The starting design is a helical minibinder of 67 residues, with no dependable placement on its target, an EthD family reductase from Mycobacteriales. Nothing here has been assayed: all structures and effects on binding are computed predictions.

Target sequence: MFKAIALLTRRADLTREQFIEYYETRHAPLITSLLPPFREYRRNFLEHDDRLAGPDAPAADFDVVSEFVFDDRAGYEAMLAAYAVPDTARRIAADEENFVDRTRTRMYVVETRSTDTGA

Starting binder: MLTFTEFVRKNYPDVADVDEEFVKAFEQLLGYSADEIAEALENVPEYLQIIFDYRFKLLREYLEENQ

Modelled complex:
């Protein structure tokens, strides 16, 4: 299993609800139509008003953690190659301009550790 | 004529084992010109440009040698 995460920030002129609606109804369908199938594609939208944090902890500067899961590194590389196709890159960029502050996007390949808690 | 994989192995022997999946996946881009790939790179977010700088460098070198 191979996972990457992306931290996306909504455009300053959008509400959280507008950001979620666009992501779920326009962007996520576009991504799944343009890129090879993911093993899993999750969007985890932060509930900023319902955070658990110490009084001095800075507020998050992103609005969503998007998870992209692949069977292996070859699947991740296939996604990158598909993204680099000129028409694909152009269409994704144009769509992101509608709801994302692209100057703040960060993406990480992660090492996932899990514990089965007996469910 | 060398394949892209053979080109990478010949000219960048230290990366071959780590990069075989990327090289294989990126062979699909050999149907595009260096200028078309450069335009695509301008459209990706900055964090992907860092990843693509290396891959794009290899593609461009291959295309220039095998035109």
């Amino acid at each position: 299993m191979f996972k990457a995460i992306a931290l996306l920030t909504r455009r300053a002129d959008l509400t959280r609800e507008q950001f979620i609606e666009y992501y779920e109804t326009r962007h996520a369908p576009l991504i799944t139509s343009l890129l090879p199938p993911f093993r899993e594609y999750r969007r985890n939208f932060l509930e900023h008003d319902d955070r658990l944090a110490g009084p001095d902890a800075p507020a998050a500067d992103f609005d969503v953690v998007s998870e992209f899961v692949f069977d292996d590194r070859a699947g991740y590389e296939a996604m990158l190659a598909a993204y680099a196709v000129p028409d694909t890159a152009r269409r994704i960029a144009a769509d992101e301009e509608n709801f994302v502050d692209r100057t703040r996007t960060r993406m990480y390949v992660v090492e996932t550790r899990s514990t089965d808690t007996g469910a | 004529m060398l394949t892209f994989t053979e080109f990478v192995r010949k000219n960048y022997p230290d990366v071959a084992d780590v990069d075989e999946e990327f090289v294989k996946a990126f062979e699909q881009l050999l149907g595009y010109s260096a200028d078309e790939i450069a335009e695509a790179l301008e459209n990706v977010p900055e964090y992907l440009q860092i990843i693509f700088d290396y891959r794009f460098k290899l593609l461009r070198e291959y295309l220039e040698e095998n035109q």

Each candidate makes one or more swaps in the best binder so far, called the parent.

## Candidate 1: V44L+E46P

V44 lies in a loop and E46 in helix 4, neither with assignable contacts. The model suggests that V44L+E46P enhances recognition of the target, and both swaps are kept. L44 rests against target Y83, while P46 grazes target R102 and T103. Leucine may reach the aromatic ring better, and proline may stiffen the start of the helix, but their contributions cannot be separated.

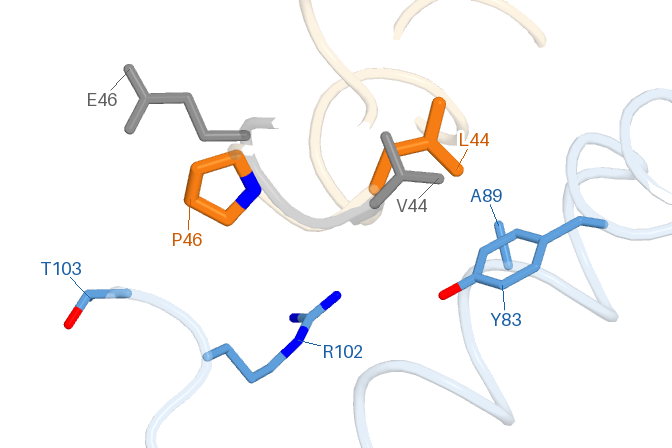
V44L+E46P beside target Y83, A89, R102 and T103, with old side chains gray, new ones orange and target residues blue. The close-ups each come from a single predicted structure, whose polar contacts are dashed; the text counts only contacts that most of the models share.

## Candidate 2: A25I+P46W

A25 in helix 2 lies against target E77, and P46 skims target R102 and T103. As a result of A25I+P46W, much predicted affinity is lost, and the parent stays. No reliable placement remains, perhaps because one or both sites lack room for a bulky side chain.

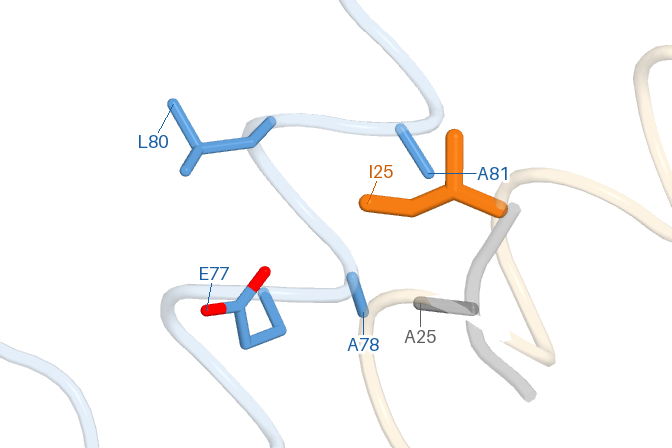
A25I superimposed on the parent's pose, with target E77, A78, L80 and A81.

## Candidate 3: D19Q+N43Y+L63V

N43 in helix 3 meets target A89, R90 and A93 and makes a backbone hydrogen bond to target R102. D19 brushes target R73, and L63 has no stable contact. In this mutant, predicted binding is enhanced, making it the parent. Y43 keeps the same partners, Q19 and V63 have none, and binder E39 loses its salt bridge to target R90. Tyrosine may cover the alanine-rich patch more fully, although its effect is not isolated.

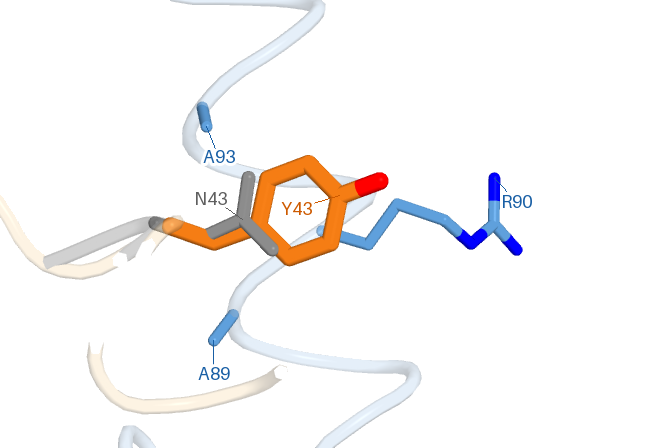
N43Y with target A89, R90 and A93.

## Candidate 4: Q28T

Q28 in helix 2 sits against target A81. The computed consequence of Q28T for complex formation is a gain, and the swap is retained. T28 only brushes A81, while binder P46 settles against target R102. The shorter side chain may let the binder seat itself differently.

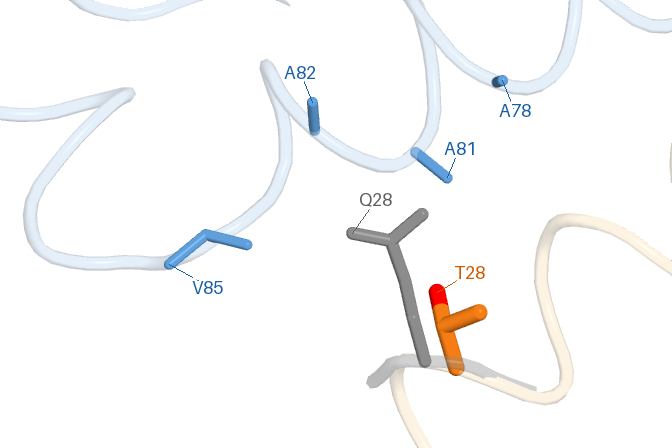
Q28T with target A78, A81, A82 and V85.

## Candidate 5: F22R+A38E

F22 in helix 2 lightly touches target E77, whereas A38 in helix 3 has no regular partner. Against the parent, F22R+A38E is predicted to bind far more weakly and is dropped. R22 forms a salt bridge with E77 but approaches the positive target R73. Binder F26 and P46 lose their packing against target L80 and R102, respectively. These costs may outweigh the bridge, though A38E could also contribute.

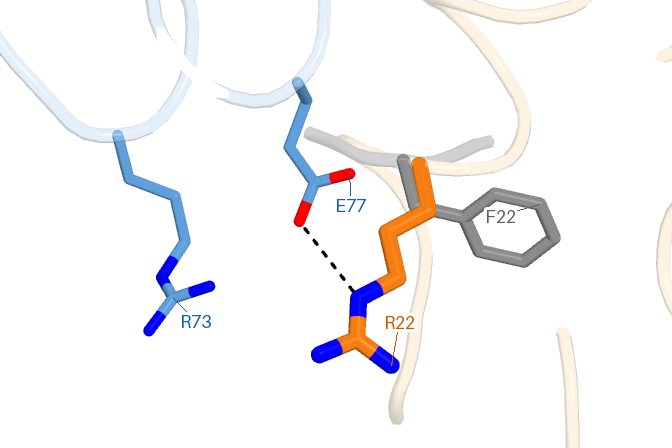
F22R with target R73 and E77.

## Candidate 6: T28E+Y43D+L44F+Y47F

T28 grazes target A81, Y43 covers target A89, R90 and A93, L44 meets target Y83, and Y47 lies on target T105 and M107. The model suggests that these swaps severely hinder recognition, so none is kept. The binder has no convincing placement. Replacing a packed ring with a short, charged aspartate is one plausible cause among several.

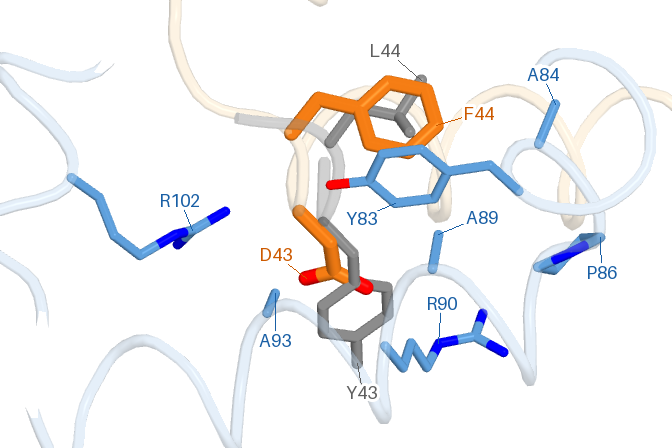
Y43D+L44F with target Y83, A89, R90, A93 and their neighbors.

## Candidate 7: T5V+F22R

T5 in helix 1 makes no lasting contact, and F22 skims target E77. With T5V+F22R, predicted affinity falls sharply, leaving the parent in place. R22 again bridges to E77 near target R73, while binder E21 loses its packing against target A74 and E77, and F26 against target L80. Two similar results cast suspicion on arginine in this setting.

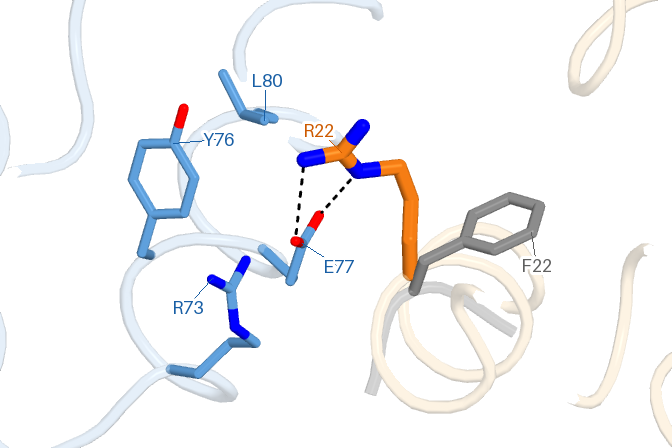
F22R with target R73, Y76, E77 and L80.

## Candidate 8: F22R+R55A

Both old residues reach target E77, F22 by a light touch and R55, from helix 4, by a salt bridge. This mutant shows enhanced binding in the model and becomes the parent. R22 takes over the bridge, still near target R73, and A55 has no partner. Binder L44 gains target A89, although E21 loses target E77 and F56 loses target A84. The two arginines may previously have competed for one glutamate, so that R22 suits the site only once R55 is gone. Neither swap is tested alone.

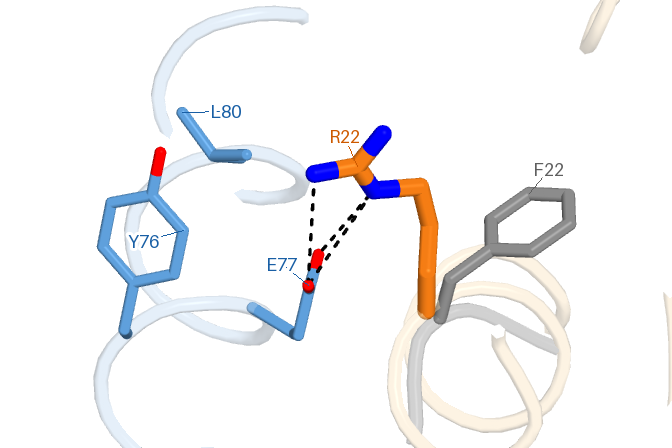
F22R with target Y76, E77 and L80.

## Candidate 9: A25L+F26W+L44W+L48Y

A25 contacts target E77, F26 covers target L80 and A81, and L44 and L48 share target Y83. The predicted consequence for complex formation is a large loss, and the candidate is discarded. No trustworthy arrangement emerges. Every swap enlarges a packed side chain, which suggests crowding.

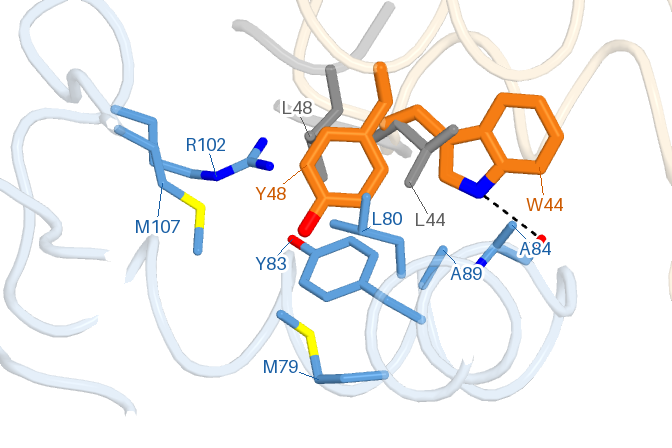
L44W+L48Y with target L80, Y83, A84, A89 and nearby residues.

## Candidate 10: L30T

L30 in helix 2 has no persistent target contact. Compared with the parent, L30T is far weaker in predicted binding and is rejected. The binder can no longer be placed with confidence. Interface contacts do not explain this, but a polar, β-branched threonine may disturb the helix or its packing within the binder.

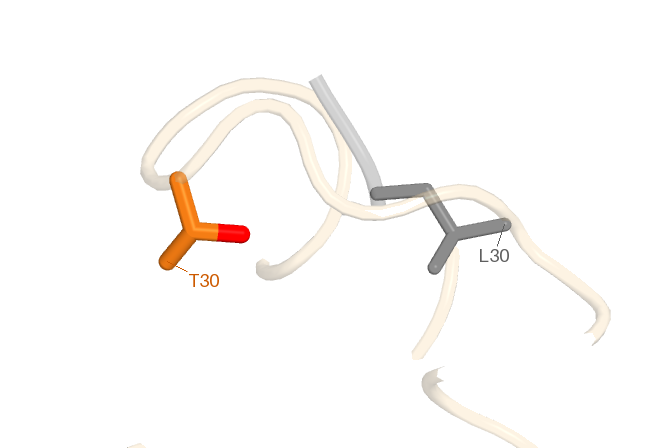
L30T superimposed on the parent's pose, with no target residue close enough to draw.

## Candidate 11: F52L

F52 in helix 4 presses against target L80 and A84. The model suggests that F52L greatly hinders recognition, so phenylalanine stays. L52 scarcely reaches L80, and binder F26 also loses that residue, although F56 picks up A84. Leucine is probably too small to fill the hydrophobic space occupied by the ring.

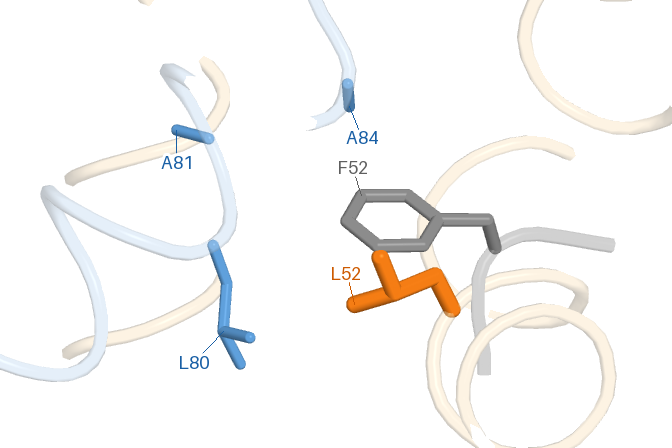
F52L with target L80, A81 and A84.

## Candidate 12: R9E+R60K

Neither R9 in helix 1 nor R60 in helix 4 steadily engages the target. As a result of R9E+R60K, much computed affinity is lost, and the pair is set aside. The new residues also lack partners, yet binder F26 leaves target L80 and A81, while E21 gains target E77 and F52 gains A81. The charge reversal may shift the binder's helices indirectly.

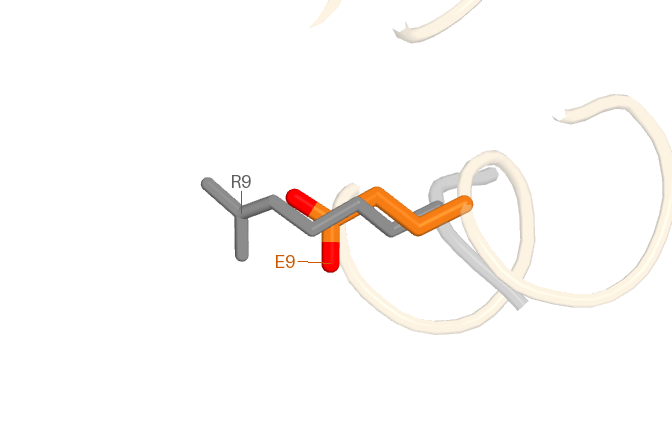
R9E, with no target residue within drawing range.

## Candidate 13: E21D+R22F+P46D

E21 rests on target R73, R22 bridges to target E77, and P46 grazes target R102 and T103. In this mutant, predicted binding is greatly diminished, and the parent stands. Its placement becomes uncertain. With R55 already gone, R22F removes the remaining bridge to E77, a possible cause alongside the shortened acid and the missing proline.

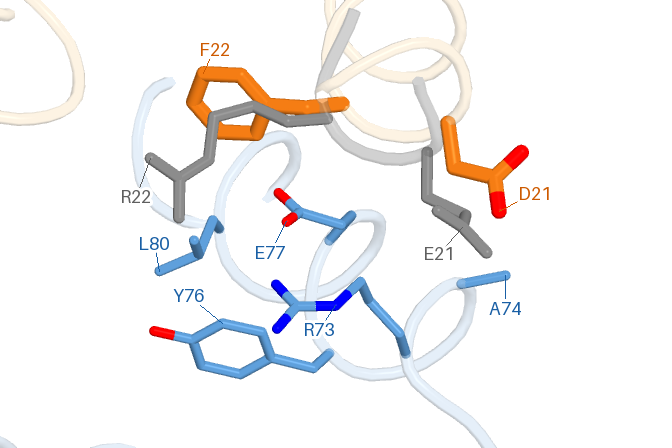
E21D+R22F with target R73, A74, Y76, E77 and L80.

## Candidate 14: L30T+A34V

L30 and the helix 3 residue A34 both lack stable target contacts. For complex formation, the modelled consequence is a large loss, and neither swap is kept. No dependable pose is found, as with L30T alone, so valine apparently fails to compensate.

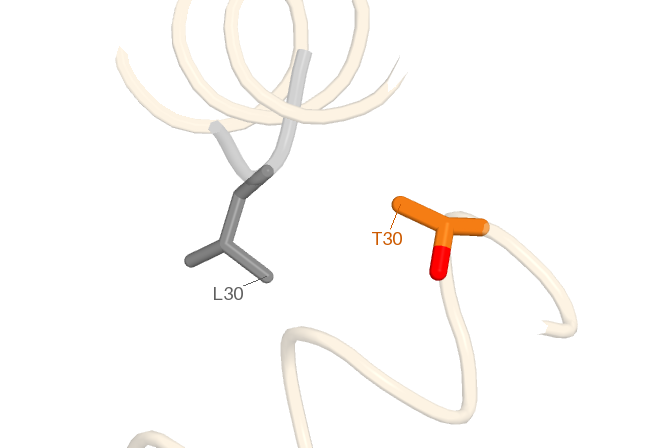
L30T overlaid on the parent's pose, with no target residue near enough to show.

## Candidate 15: R22F+Y43K+P46D+Y47F

R22 pairs with target E77, Y43 covers target A89, R90 and A93, P46 skims target R102 and T103, and Y47 meets target T105 and M107. Relative to the parent, predicted binding is far weaker, and the candidate is dropped. It has no reliable placement. Losing the salt bridge and putting lysine near R90 could both matter, but no swap can be singled out.

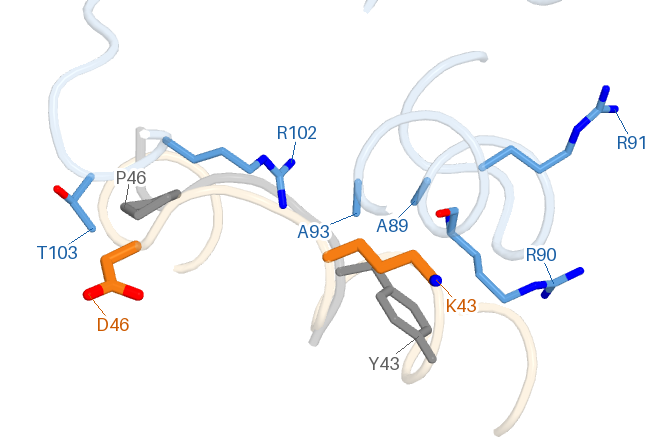
Y43K+P46D overlaid on the parent's pose, with target A89, R90, R91, A93, R102 and T103.

## Candidate 16: D14E+D17K+I37L+I50V

D14 and D17 in helix 2, I37 in helix 3 and I50 in helix 4 make no lasting target contacts. The model suggests that together the swaps enhance recognition, and all four carry forward. The new residues have no target partners either, so contacts leave the gain unexplained. Glutamate, lysine and leucine generally favor helices more than the residues they replace, and may steady the fold.

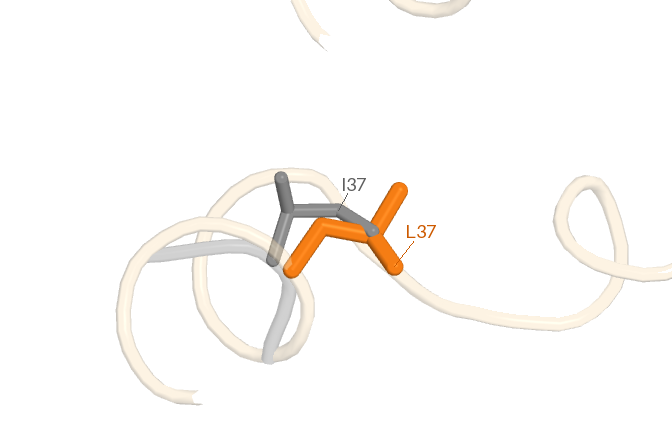
I37L, with no target residue close enough to draw.

## Candidate 17: R60K

R60 has no regular partner on the target. As a result of R60K, predicted affinity is essentially neither gained nor lost, and the parent is retained. K60 keeps the charge and likewise makes no stable contact. This points to R9E as the liability in candidate 12, although the parent has since changed.

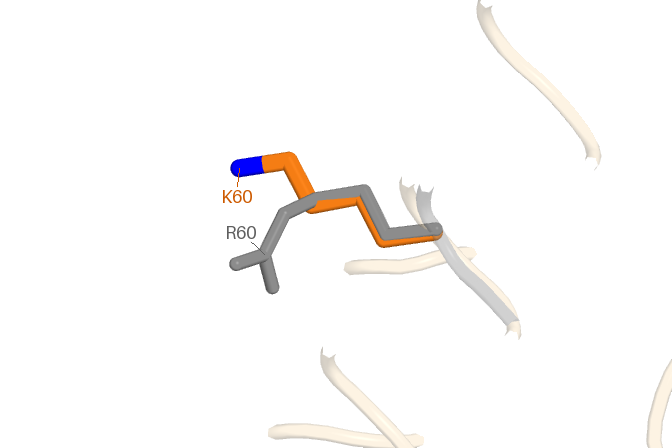
R60K, with no target residue within drawing range.

## Candidate 18: F52L

In the current parent, F52 still covers target L80 and A84. The mutant's predicted binding is greatly diminished, and it is rejected. L52 only grazes L80, binder F26 loses that residue, and F56 gains A84, all as before. Binder E21 also loses a salt bridge to target R73. The repetition strengthens the inference that the ring supports neighboring contacts.

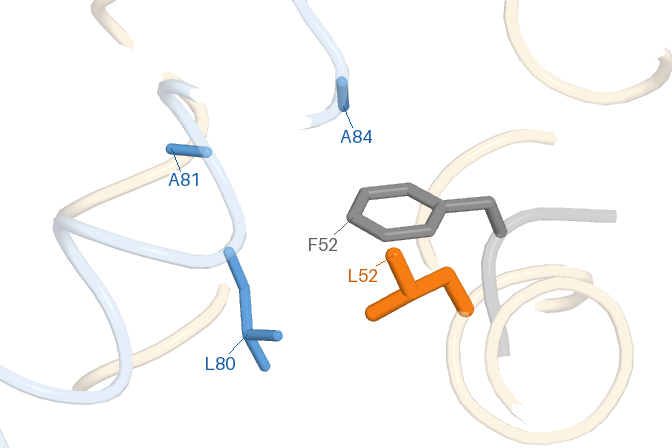
F52L beside target L80, A81 and A84.

## Candidate 19: Y32G+L48Y

The loop residue Y32 lies on target V85 and P86, and L48 in helix 4 meets target Y83. The expected consequence for complex formation is a large loss, so the parent stays. No clear placement survives. Glycine may loosen the loop as it removes the ring, while tyrosine may crowd Y83.

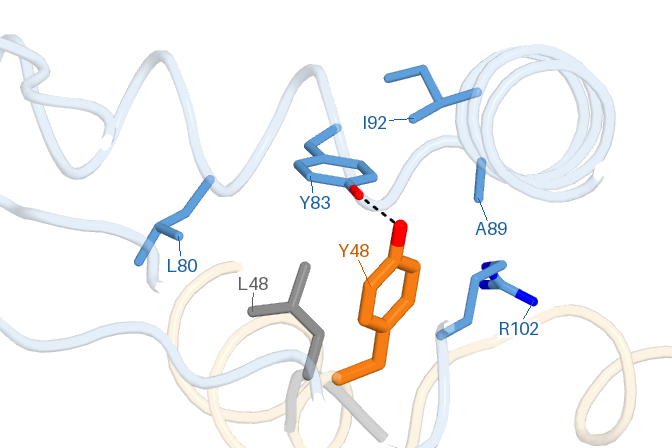
L48Y with target L80, Y83, A89, I92 and R102.

## The resulting interface

Candidate 16 is the best design overall, with far better predicted binding than the start.

Final binder: MLTFTEFVRKNYPEVAKVQEERVKAFETLLGYSADELAEALEYLPPYLQVIFDYAFKLLREYVEENQ

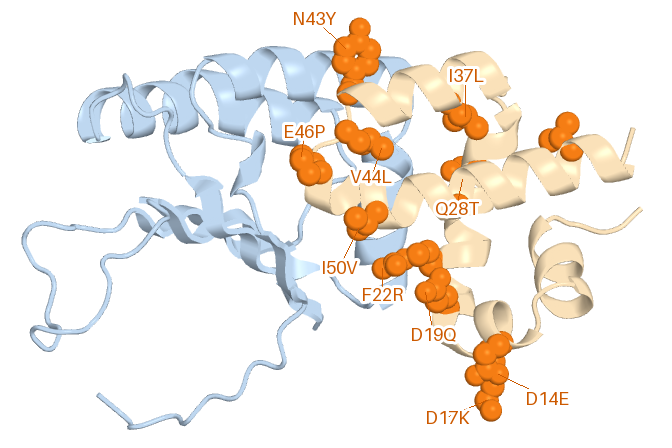
The final complex, with the target pale blue, the binder pale orange and side chains that differ from the start as orange spheres.

The predictions favor a closely fitted hydrophobic surface over target L80 to A93. Binder F26 and F52 share target L80, L29 covers target A84 and V85, and Y32 and A40 meet target P86. L44, P45 and L48 surround target Y83. The evidence for an aromatic ring is clearest at binder position 52, while leucine appears to suit positions 44 and 48.

At one edge, the favored design places Y43 over target A89, R90 and A93, with a backbone hydrogen bond to target R102, and Y47 over target T105 and M107. At the other, it matches charges: E21 pairs with target R73, and a single arginine, R22, pairs with target E77 beside the small A25.

The predictions disfavor leucine at binder position 52 and threonine at 30, even though the latter position has no steady target contact. Less certainly, because the swaps come in groups, they argue against added bulk at 25, 26, 44 and 48, charge at 43, replacing Y32, P46 or Y47, reversing the charge at 9, and keeping arginines at both 22 and 55.